The target was a hydrogenase maturation protease from Gammaproteobacteria.

Target sequence: MARRVFCFGNSLHGDDGVGPRIAEELRQLRLPKDIQVMELPHALELTRLLEGCVEAVLVDALCCENGFVGHVSVHGAEAVLQTGMNGRISHEADLRFALQSARAEWGSLPPIKVVTVTIAAIEVFKIGLSPAVEGAIPLAVAKIASLLRLGDSQ

Starting minibinder sequence: SIVEEIIEELFRVLDSMDEEELELVYAVLKRREKRGGLSEENREIVREGIKHIRTLLRRRRRRRQ

Folding the sequences together gives this model.
Amino acid sequence: MARRVFCFGNSLHGDDGVGPRIAEELRQLRLPKDIQVMELPHALELTRLLEGCVEAVLVDALCCENGFVGHVSVHGAEAVLQTGMNGRISHEADLRFALQSARAEWGSLPPIKVVTVTIAAIEVFKIGLSPAVEGAIPLAVAKIASLLRLGDSQ
Amino acid sequence: SIVEEIIEELFRVLDSMDEEELELVYAVLKRREKRGGLSEENREIVREGIKHIRTLLRRRRRRRQ
């Protein structure tokens, strides 16, 4: 049984690379052995990879045209399964399908949290994060560590 | 500003952490400091985070003694 962090996005598309960058930072840490950090280019594999999870953290950009770029938020699974957020999670439709498929296949979902970093837009074929999104990475990692209790009983 | 908000929220999260979690975040901040290329604002976030963690670790170590 594993705790998993799934980071979505594309490092070739500007601020959409925030998920992969967070994965890079997490992998360089000495994580508990039951924590697996995974980069997923799309959500197709998420359904299968949720099998056997005791909990999961999804990490993605939140596109919001008038949003506060660099803002870090934590949401429940309902942010993906329902519409109700200001803005749009970068891979929302694919994530929704994957979560619905997992729930249909296994009868339930593990506890899921969604950590988002607000971006203004996805910029195709641009390497590197904007300064505001780059500045959010320490807080995003701290929130993920807190959500998973990485320091406690290990 | 976004910088102030990030620092304030980071401090709140750090304040709730135990020593092992603080060491993990400290490692992230030190790596980013070393990498270079940070804007002035992002260097401030990193510096403030490092300072805060050092203070928290000193306080926790004293309490254990």

All structures and binding outcomes described here were computed predictions, not measurements.

The first mutant changed E to R at position 9, in the binder's first helix, and predicted affinity fell sharply. E9 had lain against target L139 and K143 and formed a salt bridge with the lysine, whereas the mutant could not be placed reliably on the target. Arginine probably turned that attraction into repulsion, and the starting design was retained.

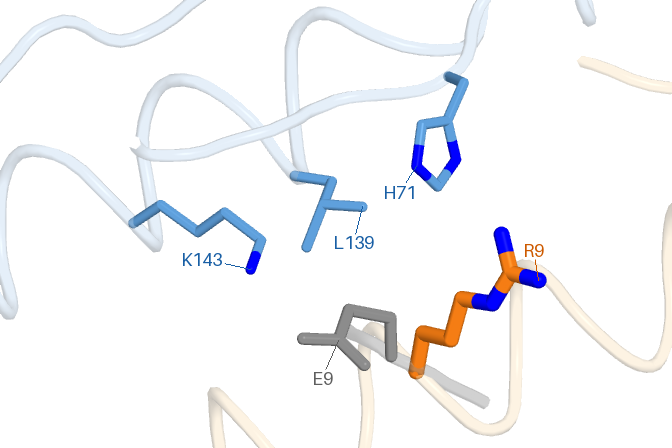
E to R at position 9, overlaid on the earlier pose, with the old side chain gray, the new one orange and target H71, L139 and K143 blue. Here and below, any dashes link polar atoms that lie close in one sampled model; the description keeps to bonds found in a majority of the models.

With E to D at position 21, in the second helix, predicted binding was greatly improved. E21 had rested against target L150 and G151. The shorter aspartate hydrogen bonded to their backbone and touched target R149, suggesting that it held the same charge at a better distance from this loop. Elsewhere, binder D18 lost its hydrogen bond to the target D152 backbone, while binder R32 gained a salt bridge with target E25. This mutant became the best design so far.

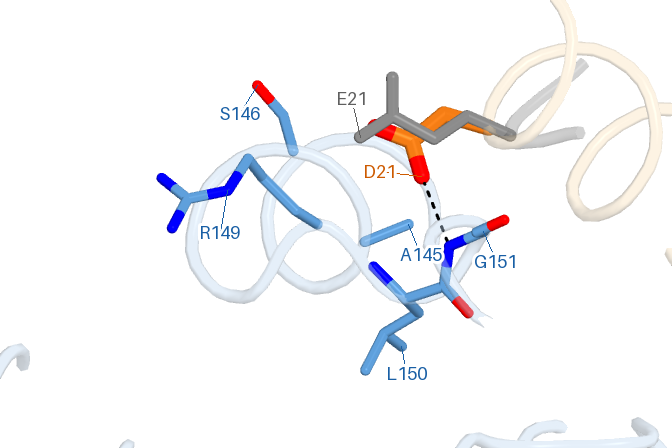
E to D at position 21, with target R149, L150 and G151.

A mutant combining I to V at position 2 with R to E at position 31 underperformed the best design so far in silico. In the first helix, valine preserved the contact with target F68. In the second, R31 had hydrogen bonded to target Q28, which glutamate hardly reached. That loss was a plausible cause, although neither mutation was tested alone.

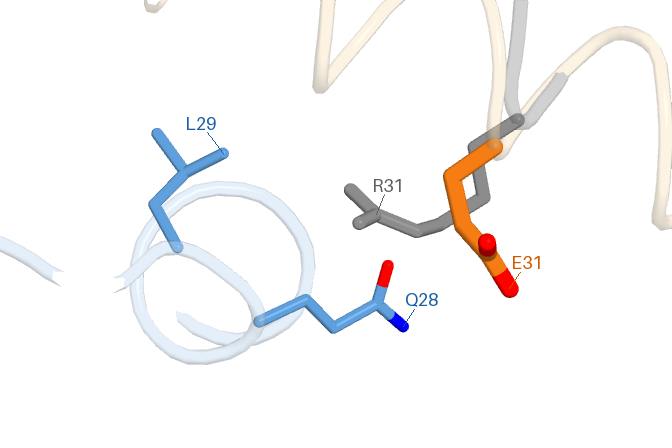
R to E at position 31, with target Q28 and L29.

Changing D to Y at position 21 gave a design expected to be a much weaker binder. No dependable binding arrangement emerged. The large aromatic ring presumably could not reproduce the close fit of aspartate against the backbone of target L150 and G151.

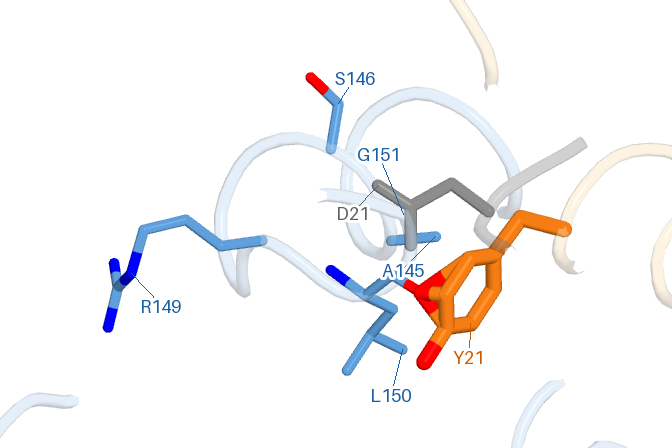
D to Y at position 21, beside target R149, L150 and G151.

Predicted affinity fell steeply with N to M at position 42, in the third helix. N42 had hydrogen bonded to the backbone of target P131, and the mutant's placement on the target was uncertain. The methionine side chain cannot donate such a bond, so this end of the interface may have lost a polar anchor.

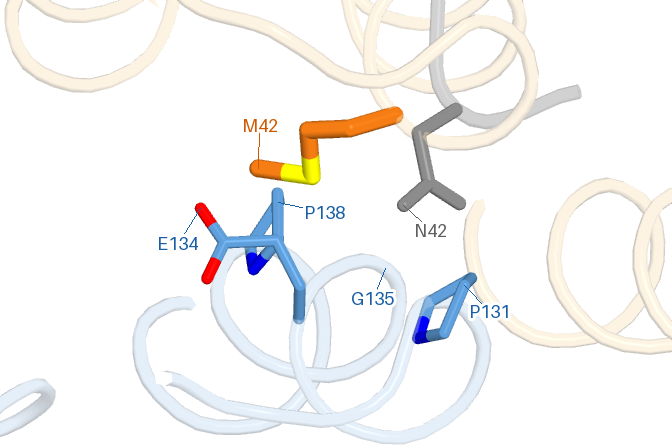
N to M at position 42, near target P131, E134 and G135.

The next mutant paired V to G at position 28 with L to F at position 38, and predicted binding was greatly reduced. V28, in the second helix, had packed against target L29, which glycine scarcely touched. Position 38, in a loop, only grazed target E134 with either side chain. Glycine may have cost both hydrophobic contact and helix stability, but its effect was not isolated.

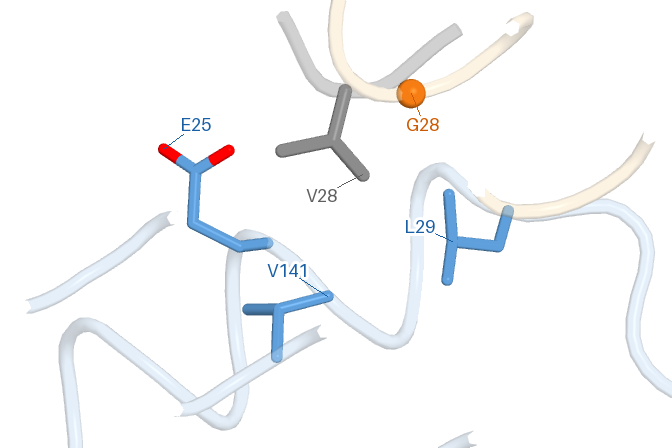
V to G at position 28, with target E25, L29 and V141.

A change of E to H at position 20, early in the second helix, reduced predicted binding. Both side chains lay against target G151. Binder D21 shifted its packing from target R149 to L150, and binder R31 gained a salt bridge with target E25. These contacts did not clearly explain the decline.

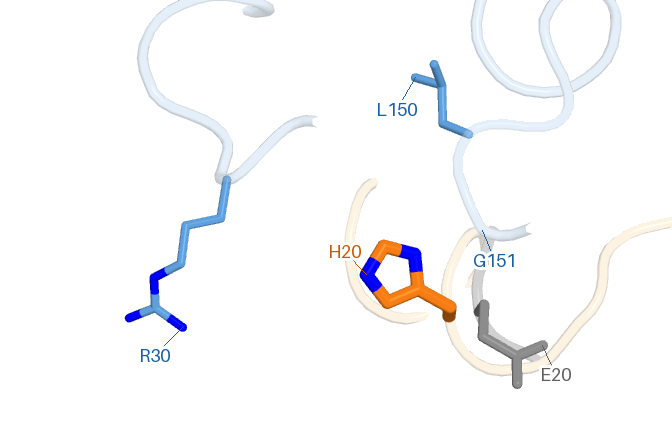
E to H at position 20, beside target R30, L150 and G151.

The mutant with D to T at position 21 underperformed by a wide margin in silico. Threonine touched target A145 and L150 and kept the hydrogen bond to the L150 backbone, but lost the bond to G151 and the contact with R149. Binder M17 also parted from target S146. A small hydroxyl side chain appeared to be a poor substitute for the carboxylate.

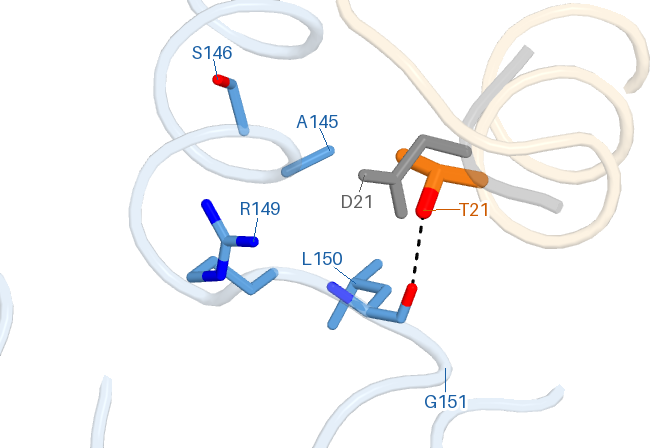
D to T at position 21, with target A145, R149, L150 and G151.

Predicted affinity fell with N to T at position 42. Threonine sat against target E134 and G135 and hydrogen bonded to the backbone of G135 instead of P131. Binder R32 meanwhile lost its hydrogen bond to the target E134 backbone and its contact with P138. The penalty was smaller than with methionine, perhaps because threonine still offered a polar group to the target backbone.

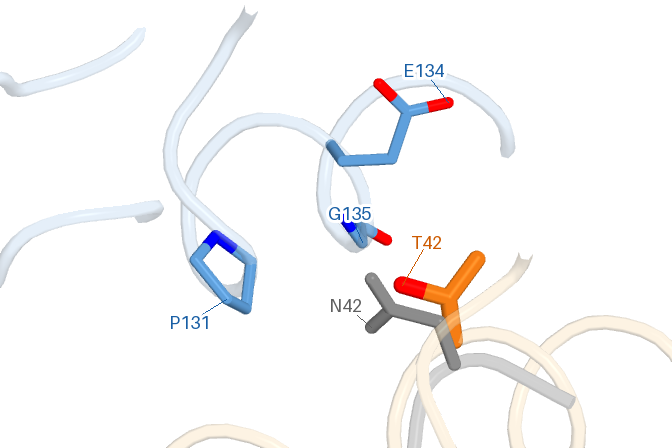
N to T at position 42, near target P131, E134 and G135.

Changing E to G at position 20 produced a design expected to be a stronger binder. Glutamate had leaned on target G151, whereas glycine only brushed G151 and Q154. Binder R32 gained packing against target E134 but lost its salt bridge with E25. The contacts offered no clear reason for the gain, though the contrast with histidine suggested that removing bulk mattered more than removing charge. G20 was carried forward with D21.

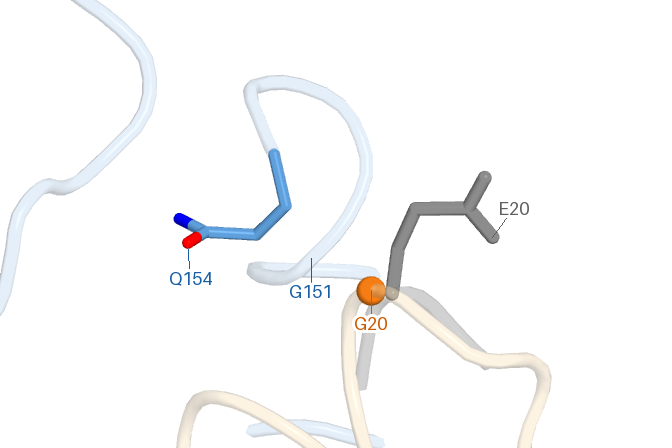
E to G at position 20, with target G151 and Q154.

On this new background, D to V at position 21 greatly reduced predicted binding. Aspartate had hydrogen bonded to the backbone of target G151, while valine nestled against A145, L150 and G151 without that bond. Nonpolar packing apparently could not replace the polar interaction with the loop.

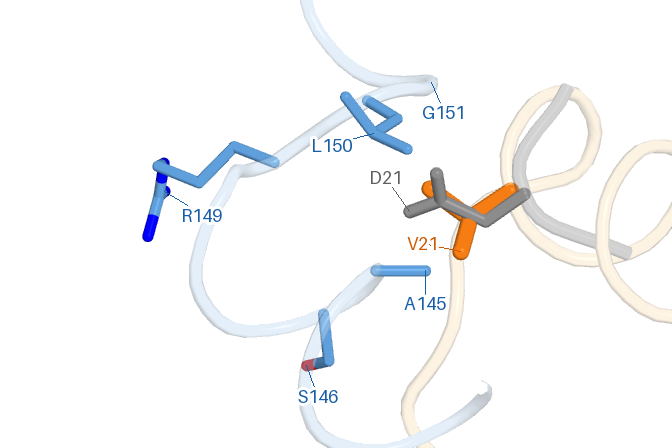
D to V at position 21, beside target A145, L150 and G151.

With D to R at position 21, the mutant was expected to be a far weaker binder. It adopted a different pose, in which the new arginine formed a salt bridge with target E25 and lay near the like charge of the target's own R21. The hydrogen bond to target G151 was gone, suggesting that a long, positive side chain did not suit the site that aspartate had occupied.

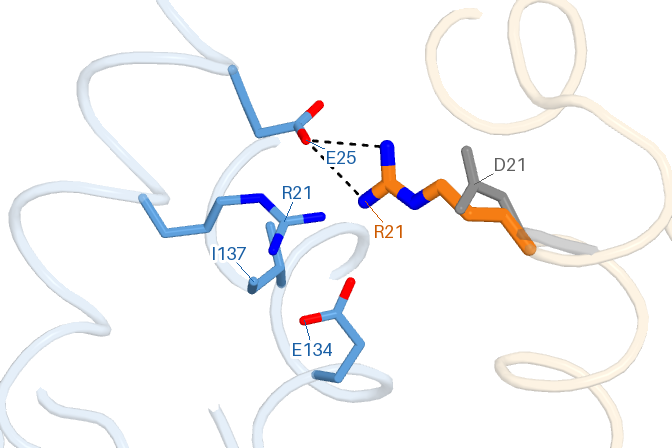
D to R at position 21, with the old binder overlaid on the new pose near target R21, E25 and E134.

Two mutations in the second helix, L to S at position 24 and R to K at position 32, together lowered predicted affinity. L24 had contacted target L29, L150, G151 and Q154, and serine exchanged this packing for a hydrogen bond to the target R30 backbone. Lysine kept the salt bridge with target E134 and added one with E25, but lost arginine's hydrogen bond to the E134 backbone. Either mutation could have been responsible.

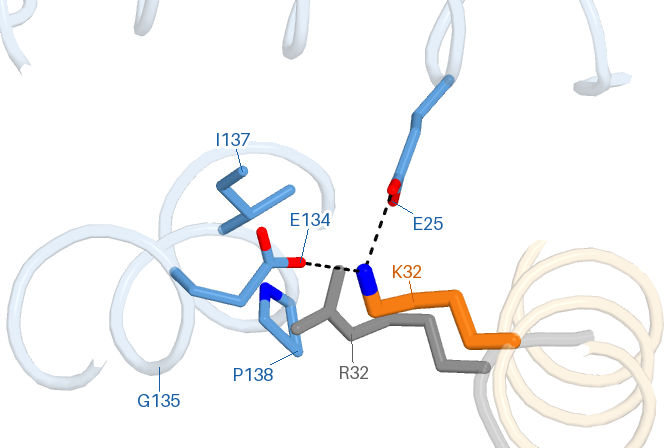
R to K at position 32, with target E25, E134 and P138.

A mutant carrying L to V at position 10, in the first helix, markedly underperformed in silico. L10 had rested on target L139, and no reliable complex was obtained with valine. The shorter side chain may have failed to reach its hydrophobic partner, and its branching close to the backbone also suits a helix less well.

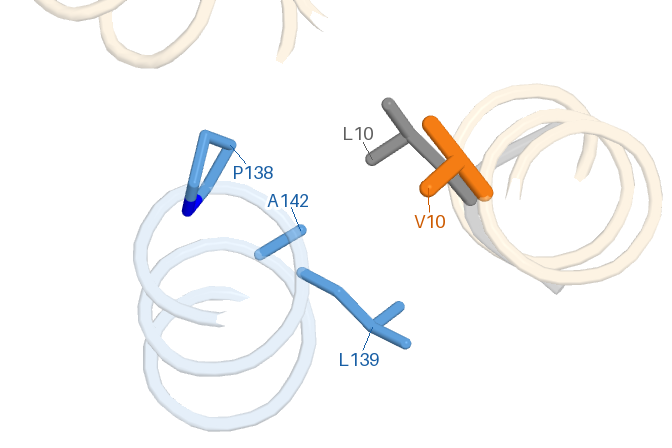
L to V at position 10, overlaid on the earlier pose beside target P138, L139 and A142.

When V to M at position 25 was combined with N to R at position 42, predicted affinity fell sharply. V25 had packed against target A142, and N42 had bonded to the target P131 backbone. The mutant had no well-defined position on the target. Both replacements were longer and might have crowded these sites, but their effects could not be separated.

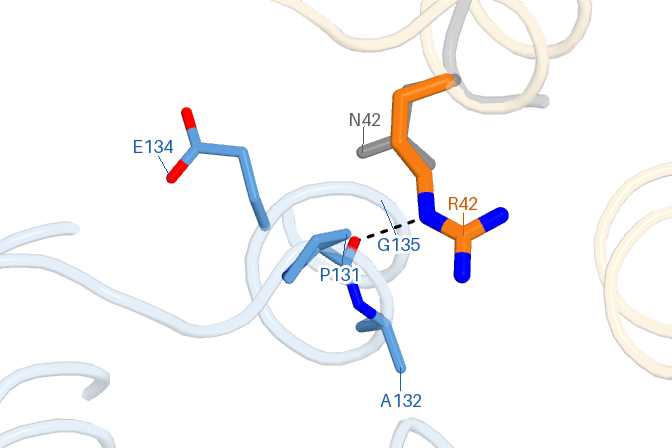
N to R at position 42, near target P131, A132, E134 and G135.

Predicted binding was much reduced by L to P at position 29, within the second helix. Leucine had lain against target P138, whereas proline made no lasting contact. Binder V25 and V28 also lost their respective contacts with target A142 and L29. Proline lacks the backbone amide hydrogen needed within a helix, so it probably distorted this stretch of the binding face.

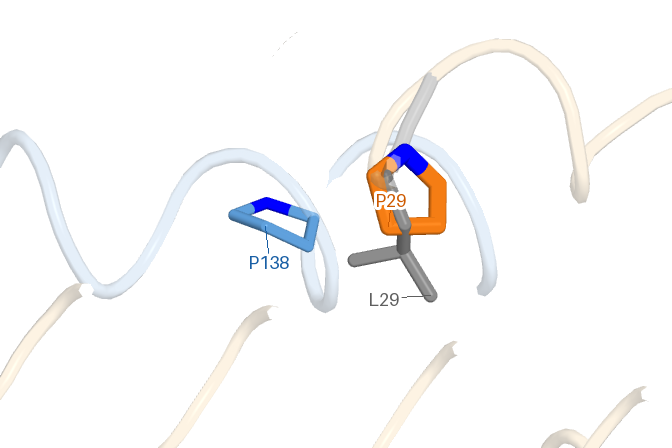
L to P at position 29, with target P138.

The mutant combining I to T at position 6 with D to S at position 18 outperformed the best design so far in silico. In the first helix, threonine maintained isoleucine's contact with target L139. In the following loop, D18 had sat near the like charge of target D152, which the neutral serine only skimmed. Binder R32 also regained its salt bridge with target E25. Relief of repulsion was a reasonable explanation, although neither mutation was isolated, and both were carried forward.

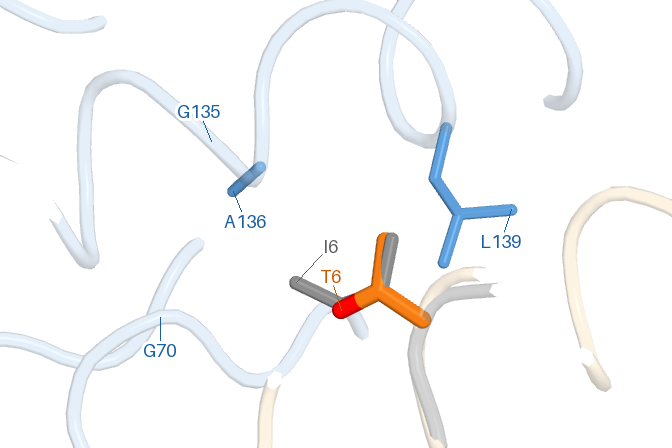
I to T at position 6, beside target G70, G135, A136 and L139.

Changing R to M at position 35, late in the second helix, left predicted binding essentially unchanged. R35 had formed a salt bridge with target E25 while lying close to the positive target R21, and methionine made only glancing contact with target E134. Losing an attraction and a repulsion together may have had little net effect. The mutation was not kept.

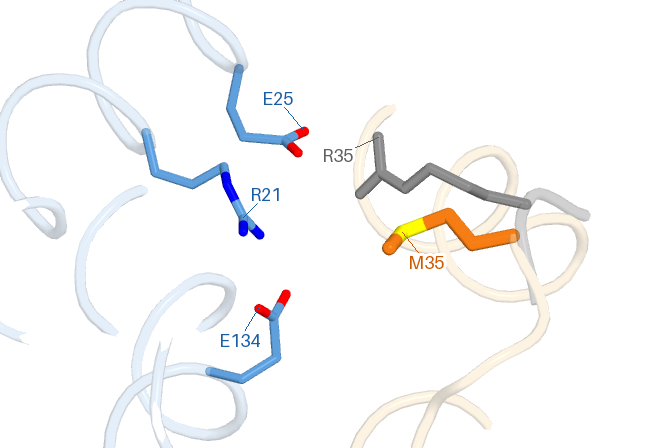
R to M at position 35, with target R21, E25 and E134.

With R to E at position 54, in the third helix, predicted affinity stayed about the same. Neither side chain made persistent contact with the target, which probably explained why the charge reversal was tolerated. R54 was retained.

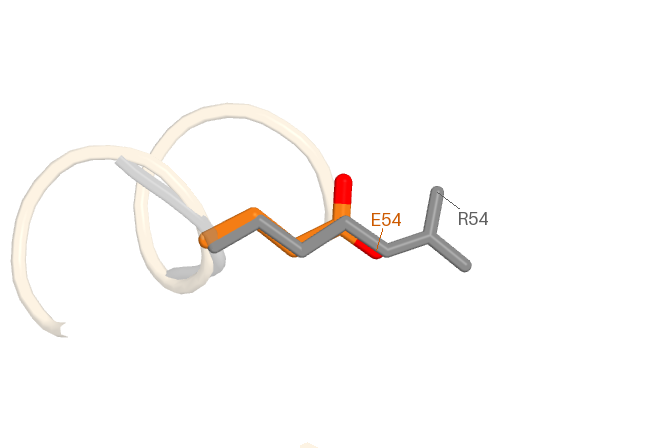
R to E at position 54, with no target residue close enough to be drawn.

The best design overall carried I to T at position 6, D to S at position 18, E to G at position 20 and E to D at position 21. Its interface was modelled with confidence, and it was expected to be a much stronger binder than the starting design.

Final sequence: SIVEETIEELFRVLDSMSEGDLELVYAVLKRREKRGGLSEENREIVREGIKHIRTLLRRRRRRRQ

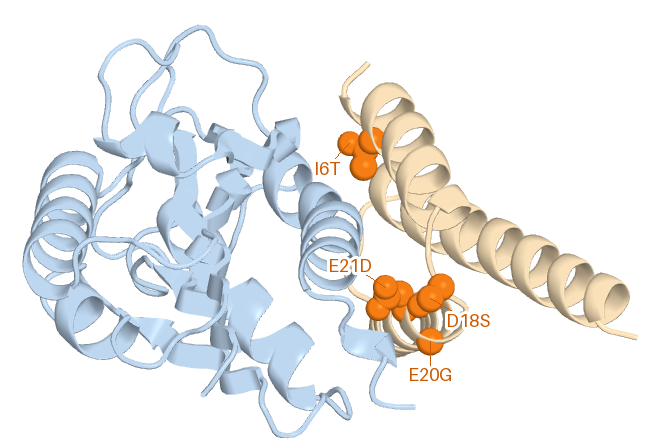
The final complex, with the target pale blue, the binder pale orange and the side chains that differ from the start shown as orange spheres.

Taken together, the predictions favored a hydrophobic binding face flanked by short polar side chains bonded to the target backbone. The clearest preference was for aspartate at binder position 21, facing target L150 and G151, where glutamate, tyrosine, threonine, valine and arginine all fared much worse. At position 42, asparagine directed at target P131 was preferred to threonine or methionine. Between these anchors, the predictions favored leucine at binder positions 10 and 29, against target L139 and P138. Binder L24, V25 and V28 extended the nonpolar face over target L29, A142 and L150, although they were changed only in paired mutations.

Around this core, the predictions favored glutamate at position 9 opposite target K143 and glycine at position 20. Paired mutations gave less direct support for a neutral residue at position 18 near target D152, and for arginines at positions 31 and 32 facing target Q28 and E134. Positions 35 and 54 tolerated the replacements tried. The predictions argued against positive charge at position 9 or 21, long side chains at either polar anchor, shortening the interface's hydrophobic residues, and proline within the second helix.